# Shaping a nanobody against a staphylococcal eL8/eL30-family protein

A tyrosine marks this site, sitting on a target strand that a short loop joins to a helix rich in polar side chains. The target is the ribosomal protein eL8/eL30/eS12/Gadd45 domain-containing protein of Staphylococcus felis, and the binder is a 124-residue nanobody. Every structure and binding outcome here is predicted rather than measured.

Target sequence: MNHQSFLNFLGIAMRAGKVKTGEAVILTELKKKQLKLVLIAKDASKNTQHQMINKCNTYQIPYRIVCDRFELGNALGKSARVNVGITDQGFAKKLISMIDE

Starting nanobody: QVQLQESGGGLVQAGESLRLSCAASGGTSSLKEMGWFRQAPGKEREFVASIVLEVDYTYAMDFVKGRFTISRDNSKNTLYLQMNSLKPEDTAVYYCAAARHLGGRLTPERADYWGQGTQVTVSS

This is the structural model for those sequences.
Amino acid sequence: MNHQSFLNFLGIAMRAGKVKTGEAVILTELKKKQLKLVLIAKDASKNTQHQMINKCNTYQIPYRIVCDRFELGNALGKSARVNVGITDQGFAKKLISMIDE
Amino acid sequence: QVQLQESGGGLVQAGESLRLSCAASGGTSSLKEMGWFRQAPGKEREFVASIVLEVDYTYAMDFVKGRFTISRDNSKNTLYLQMNSLKPEDTAVYYCAAARHLGGRLTPERADYWGQGTQVTVSS
């Protein structure tokens, strides 16, 4: 994965209004089936990672474990983030292709 | 190419235990999730349990919860299924499966690699 290209594209998705952050917000959007992808930081605690994976499995939403919390937060112009939700299928598919390459 | 080889199946009495193994070889660093499926005669292949390798998140279906435990060795090349308190309805061919990409619950469609299967037969 080209790390910088991925983070730059995540920033584009944020500026396009297609990103949600915050555990409570992400859980709400998961229940509403508004999320197309969840990103989980590699340095989140095991408990945090497992809880989010459990929710993604429950609602059948794709997820990826990538980056650290500061990389994710900085890409969004924000402080550290351990969970990031993508609400747009097109952005989600492109982000997945970058991670899986 | 990743290859999966199951072992440990056999004939046991109800209430007994078996431990299945799945040895993975050939490019296993690409694997993100591994799991077990089973198929009884005349039935569709059904999900049993899986593990997300990077973070050791495990999940098992309710019908085996508390009886079956999925685990792996430290090398991450061998997957295990510990099956306790076996019942005749657990009789099936058990398949190891592996996926290169994460997604919701592991499904046959998302699995990239399959073993040949190992028979488990539980008599009353």

Numbering is sequential along each chain, not by an antibody scheme. In the starting model, the binder's CDR2 lies against the target helix, with Val55 on His50 and Tyr57 beside it. CDR3 follows the strand, where binder Leu102 rests on the target's Tyr63 and Ile65.

## Val52Leu and Asp56Ile

In CDR2, Val52 grazes target Tyr63, while Asp56 brushes target Lys46 and His50. The predicted effect of replacing both is strongly negative. No reliable pose emerges. Leucine may crowd the loop, or isoleucine may suit its polar surroundings poorly, but the two cannot be separated.

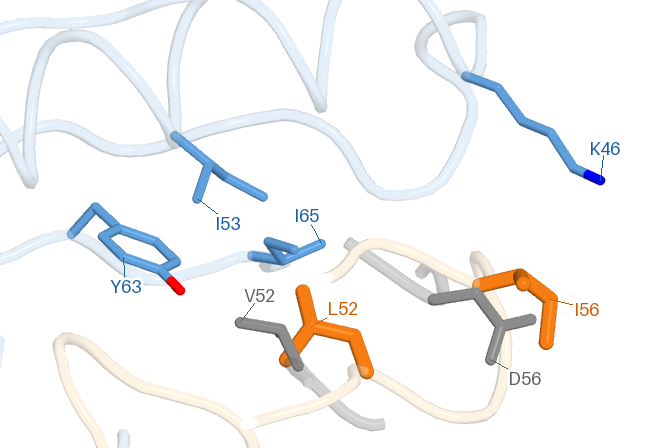
Val52Leu and Asp56Ile near target Lys46, Ile53, Tyr63 and Ile65, with old side chains gray, new ones orange and target residues blue. Dashes in these pictures mark polar contacts in a single prediction; the text counts only contacts that most of the models share.

## Tyr57Phe

Binder Tyr57 lies against His50, Ile53 and Asn54 of the target helix and hydrogen-bonds to Asn54. Removing its hydroxyl is predicted to improve binding, and this mutant becomes the current lead. Phenylalanine keeps all three packing partners, while binder Tyr59 and Arg105 settle against target Asn57. The ring apparently matters more than the hydrogen bond, which may barely repay the cost of stripping water from the hydroxyl.

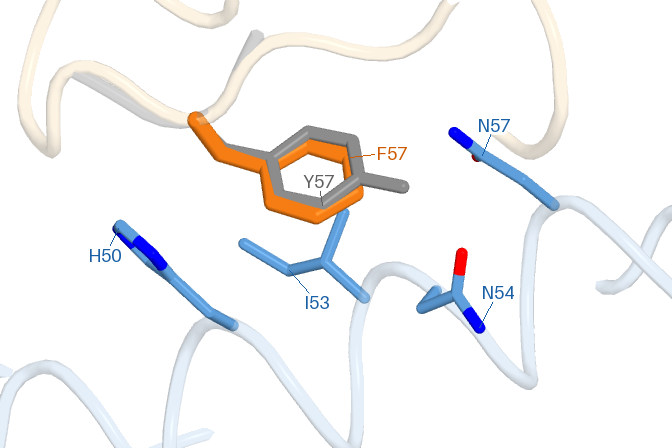
Tyr57Phe with target His50, Ile53, Asn54 and Asn57.

## Asp56Glu, His101Gly and Leu102Ile

Asp56 skims target His50. In CDR3, His101 touches and hydrogen-bonds to target Asp100, and Leu102 covers Tyr63 and Ile65 while bonding through its backbone to Arg64. This combination ranks lower than the current lead. Glu56 and Ile102 preserve the old contacts, but Gly101 lets go of Asp100, making the missing histidine a plausible, though unproven, cause.

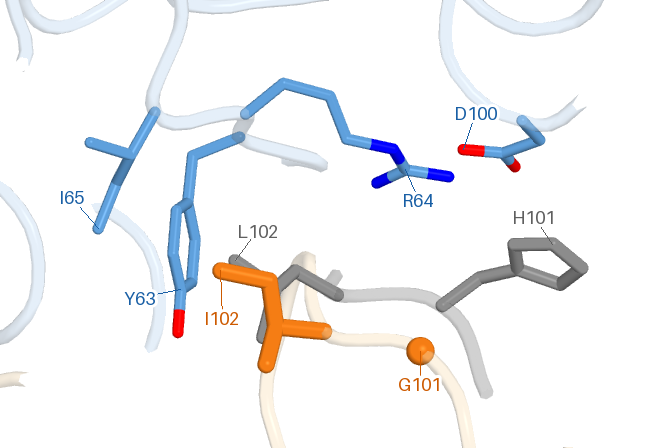
Leu102Ile and His101Gly with target Tyr63, Arg64, Ile65 and Asp100.

## Glu33Asp, Leu102Phe and Gly103Pro

Glu33 in CDR1 just reaches target Tyr63, Leu102 sits on the strand, and Gly103 runs lightly along target Ile61 to Arg64. Changing all three brings a large predicted loss. The binder has no dependable placement. Proline removes a backbone NH and phenylalanine adds bulk, and either could disrupt the approach to the strand.

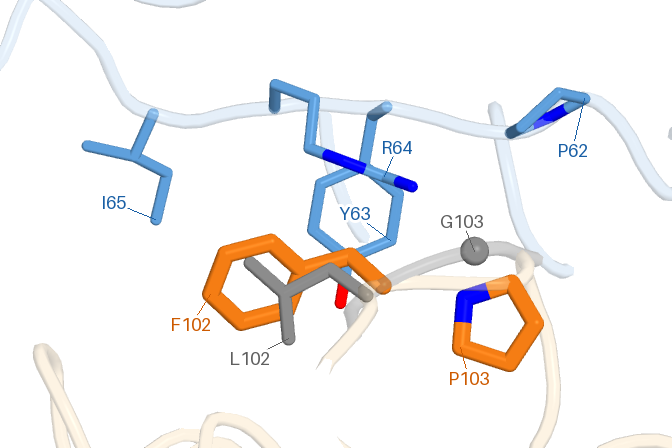
Leu102Phe and Gly103Pro with target Pro62, Tyr63, Arg64 and Ile65.

## Tyr59Arg and Leu102Ile

Binder Tyr59 leans on target Asn57, and Leu102 on Tyr63 and Ile65. The pair of changes is expected to hurt badly. No convincing complex forms. Since Ile102 kept its contacts earlier, suspicion falls on trading a flat ring for a flexible, charged arginine.

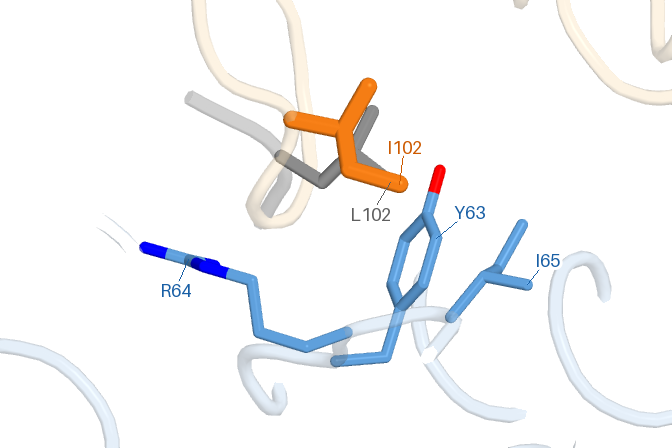
Leu102Ile with target Tyr63, Arg64 and Ile65.

## Gly104Asn

Binder Gly104 hovers over target Cys56, Asn57 and the stretch from Gln60 to Tyr63. With asparagine here, predicted binding is essentially unchanged, and the current lead stays. Asn104 rests on Gln60 and bonds to its backbone, and binder Val55 reaches target Gln49, but Tyr59 slips off Asn57. Gains and losses may cancel.

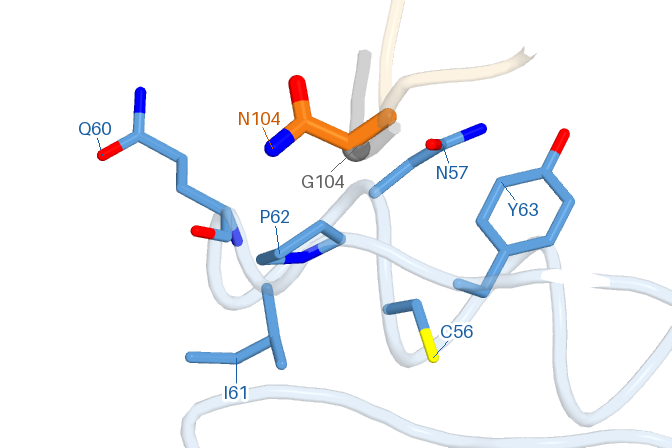
Gly104Asn with target Asn57, Gln60, Ile61 and Pro62.

## Tyr59Asn, Gly103Ile and Arg105Thr

Tyr59 and Arg105 both touch target Asn57, Arg105 also makes backbone hydrogen bonds with Asn57 and Gln60, and Gly103 skirts the strand. The triple mutant ranks far lower. Its pose is uncertain, so no single change can be blamed, although a branched side chain at 103 could hold CDR3 away from the strand.

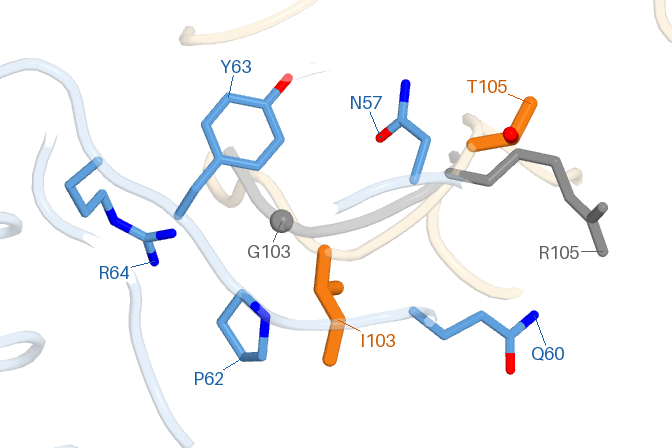
Gly103Ile and Arg105Thr with target Asn57, Gln60, Pro62, Tyr63 and Arg64.

## Tyr59Trp

Binder Tyr59 has one packing partner, target Asn57. The predicted effect of enlarging its ring is neutral, so the change is not kept. Tryptophan spreads across target Asn54, Asn57 and Thr58, but Arg105 stops packing against Asn57. The two large side chains may compete for that surface.

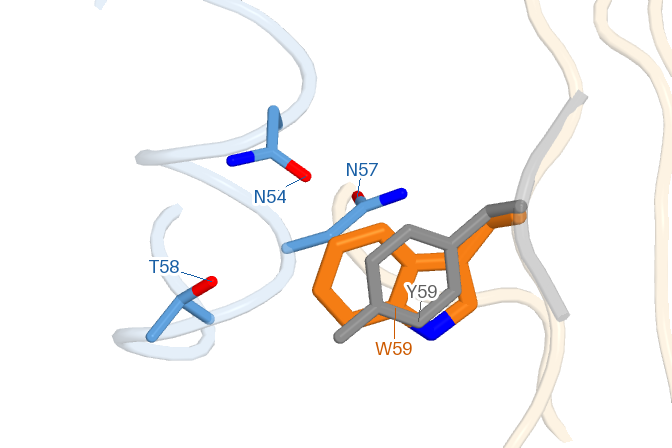
Tyr59Trp with target Asn54, Asn57 and Thr58.

## Asp56Asn and Tyr59Pro

Asp56 lies at the fringe of target His50, and Tyr59 against target Asn57. Together these changes are predicted to impair binding severely. Asn56 stays marginal, and Pro59 hardly reaches Asn57. Proline probably costs ring packing and may distort the binder's backbone, though the lost charge at 56 could contribute.

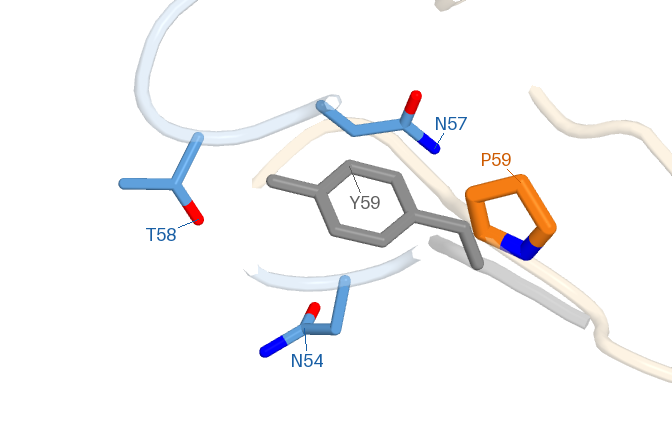
Tyr59Pro with target Asn54, Asn57 and Thr58.

## Gly103Thr and Gly104Asp

These two CDR3 glycines lightly trace the target from the helix end to the strand. Replacing both gives a steep predicted loss. No pose can be trusted. Position 104 has already accepted the similarly sized asparagine, which points toward either the threonine or the new negative charge.

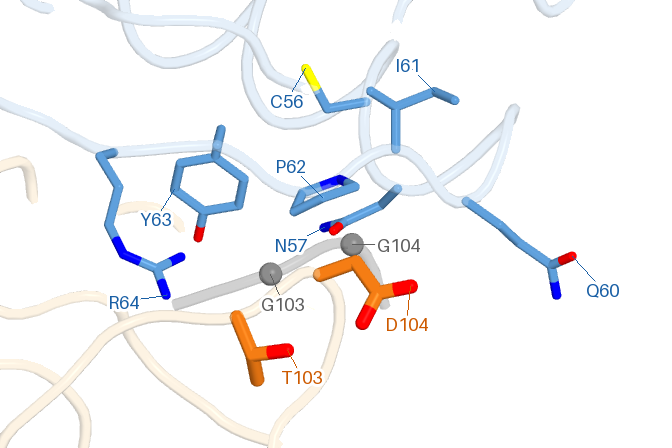
Gly103Thr and Gly104Asp with target Asn57, Gln60, Pro62, Tyr63 and Arg64.

## Ala111Val

Ala111 in CDR3 makes no lasting contact with the target. The mutant ranks about level with the current lead and is set aside. Valine is likewise out of reach, which presumably explains the indifference.

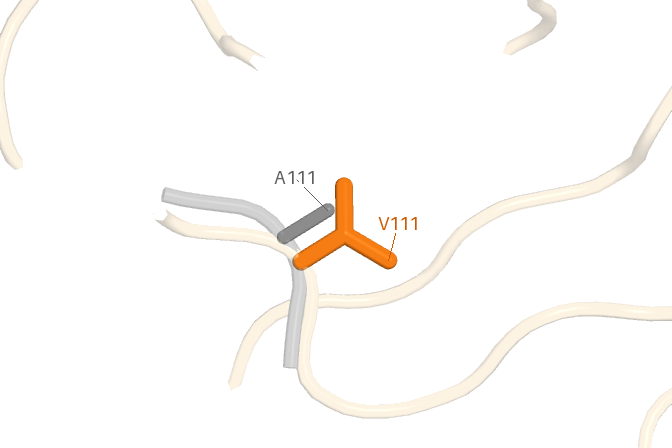
Ala111Val, with no target residue near enough to draw.

## Tyr59Trp, Gly104Tyr and Arg105Val

Tyr59 and Arg105 share target Asn57, with Arg105 also bonding to Gln60, while Gly104 only grazes the loop. The predicted effect is positive, and all three changes enter the current lead. Trp59 covers target Asn54 and Asn57, and Val105 also touches Asn57. Tyr104 lies across target Gln60, Ile61 and Pro62 and makes a backbone hydrogen bond with Asn57. Binder Gly103 now pairs backbone to backbone with target Tyr63.

Tryptophan alone was neutral, so the gain seems to need one or both CDR3 changes. Perhaps the compact valine shares Asn57 more easily than arginine does.

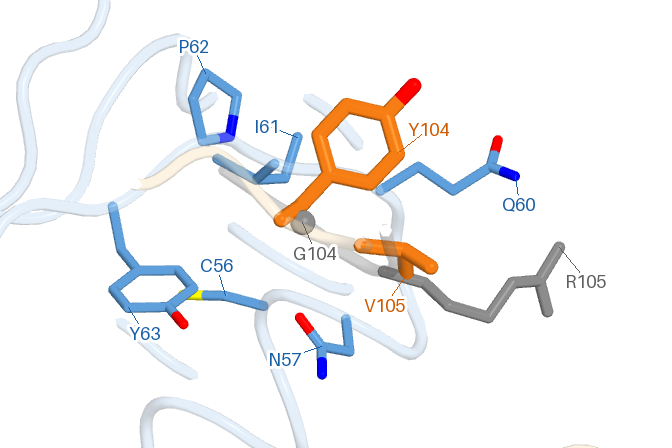
Gly104Tyr and Arg105Val with target Asn57, Gln60, Ile61, Pro62 and Tyr63.

## Asp56Glu

Binder Asp56 still only brushes target His50. Lengthening it makes no appreciable predicted difference, and aspartate stays. Glu56 edges toward target Lys46 without a steady salt bridge, and Val55 picks up Lys46 and Gln49. Such peripheral contacts seem to be worth little.

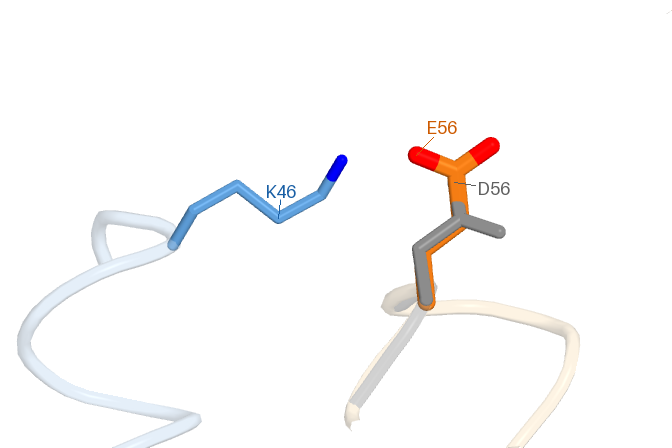
Asp56Glu with target Lys46.

## Gly103Ser

Gly103 holds the backbone hydrogen bond to target Tyr63. Serine here is expected to hurt greatly. The bond disappears, leaving only glancing contact with target Pro62, Tyr63 and Arg64. This single change suggests that the close approach needs glycine's small size or backbone freedom, consistent with the predicted losses in mutants carrying proline, isoleucine or threonine here.

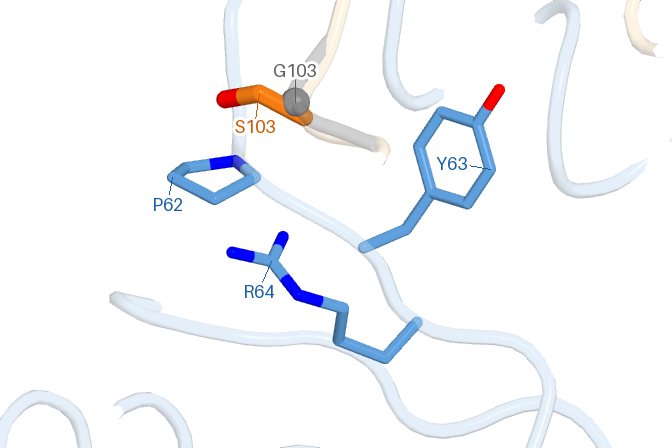
Gly103Ser with target Pro62, Tyr63 and Arg64.

## Leu31Phe and Tyr104Asn

Leu31 in CDR1 has no stable target contact, whereas Tyr104 covers target Gln60 to Pro62 and bonds to Asn57. The result is a predicted gain, and this mutant takes over as the current lead. Asn104 retains Gln60 and Ile61, and Val105 now supplies the backbone hydrogen bond with Asn57. Phe31 remains off the interface. The contacts do not clearly explain the gain, and neither change can be credited alone.

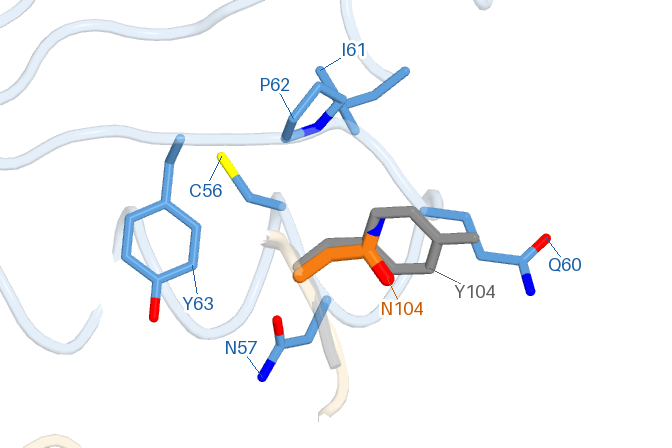
Tyr104Asn with target Asn57, Gln60, Ile61 and Pro62.

## Phe57Met

Binder Phe57 rests on target His50, Ile53 and Asn54. With methionine, the design ranks much lower. No well-defined pose remains. Methionine is also hydrophobic, so this patch probably needs the flat, rigid face that tyrosine and phenylalanine share.

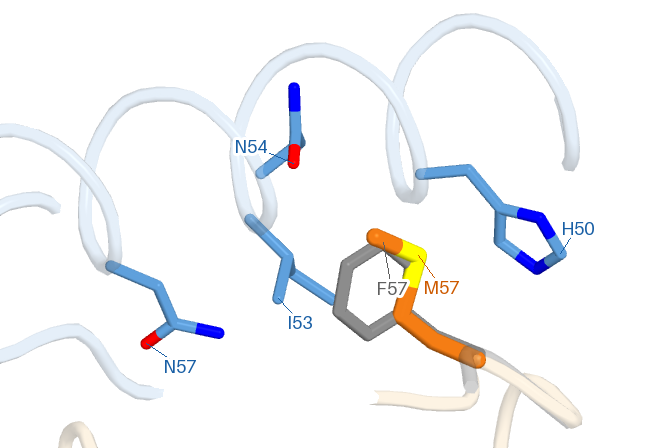
Phe57Met with target His50, Ile53, Asn54 and Asn57.

## What this target wants

The best design carries Leu31Phe, Tyr57Phe, Tyr59Trp, Gly104Asn and Arg105Val. It ranks far higher than the start in predicted binding, with a confidently modelled interface.

Final nanobody: QVQLQESGGGLVQAGESLRLSCAASGGTSSFKEMGWFRQAPGKEREFVASIVLEVDFTWAMDFVKGRFTISRDNSKNTLYLQMNSLKPEDTAVYYCAAARHLGNVLTPERADYWGQGTQVTVSS

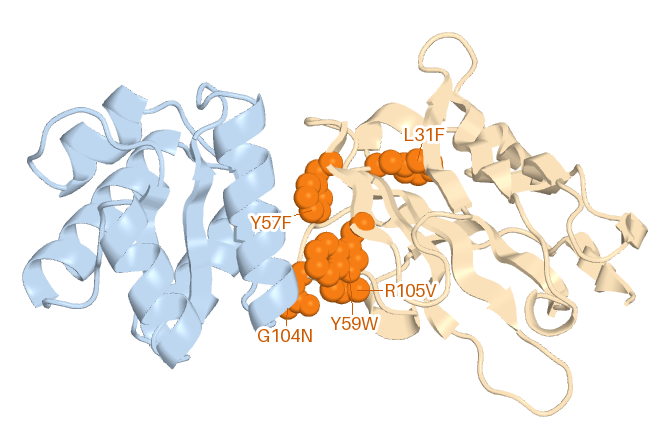
The final complex, with the target pale blue, the binder pale orange and side chains that differ from the start as orange spheres.

Along the target helix, the predictions favor rings: phenylalanine at binder position 57 over His50, Ile53 and Asn54, and tryptophan or tyrosine at 59 against Asn57. Binder Val55, never varied, bridges target His50 and Ile65.

Along the strand, they favor glycine at 103 for backbone pairing with target Tyr63, beside Leu102 covering Tyr63 and Ile65. His101 seems worth keeping against target Asp100. Position 104 is more permissive, accepting asparagine or tyrosine against the target loop, and a compact valine at 105 fits alongside Trp59.

The clearest things to avoid are a side chain at 103 and loss of the ring at 57. Non-aromatic residues at 59 also look risky, though they appear only alongside other changes.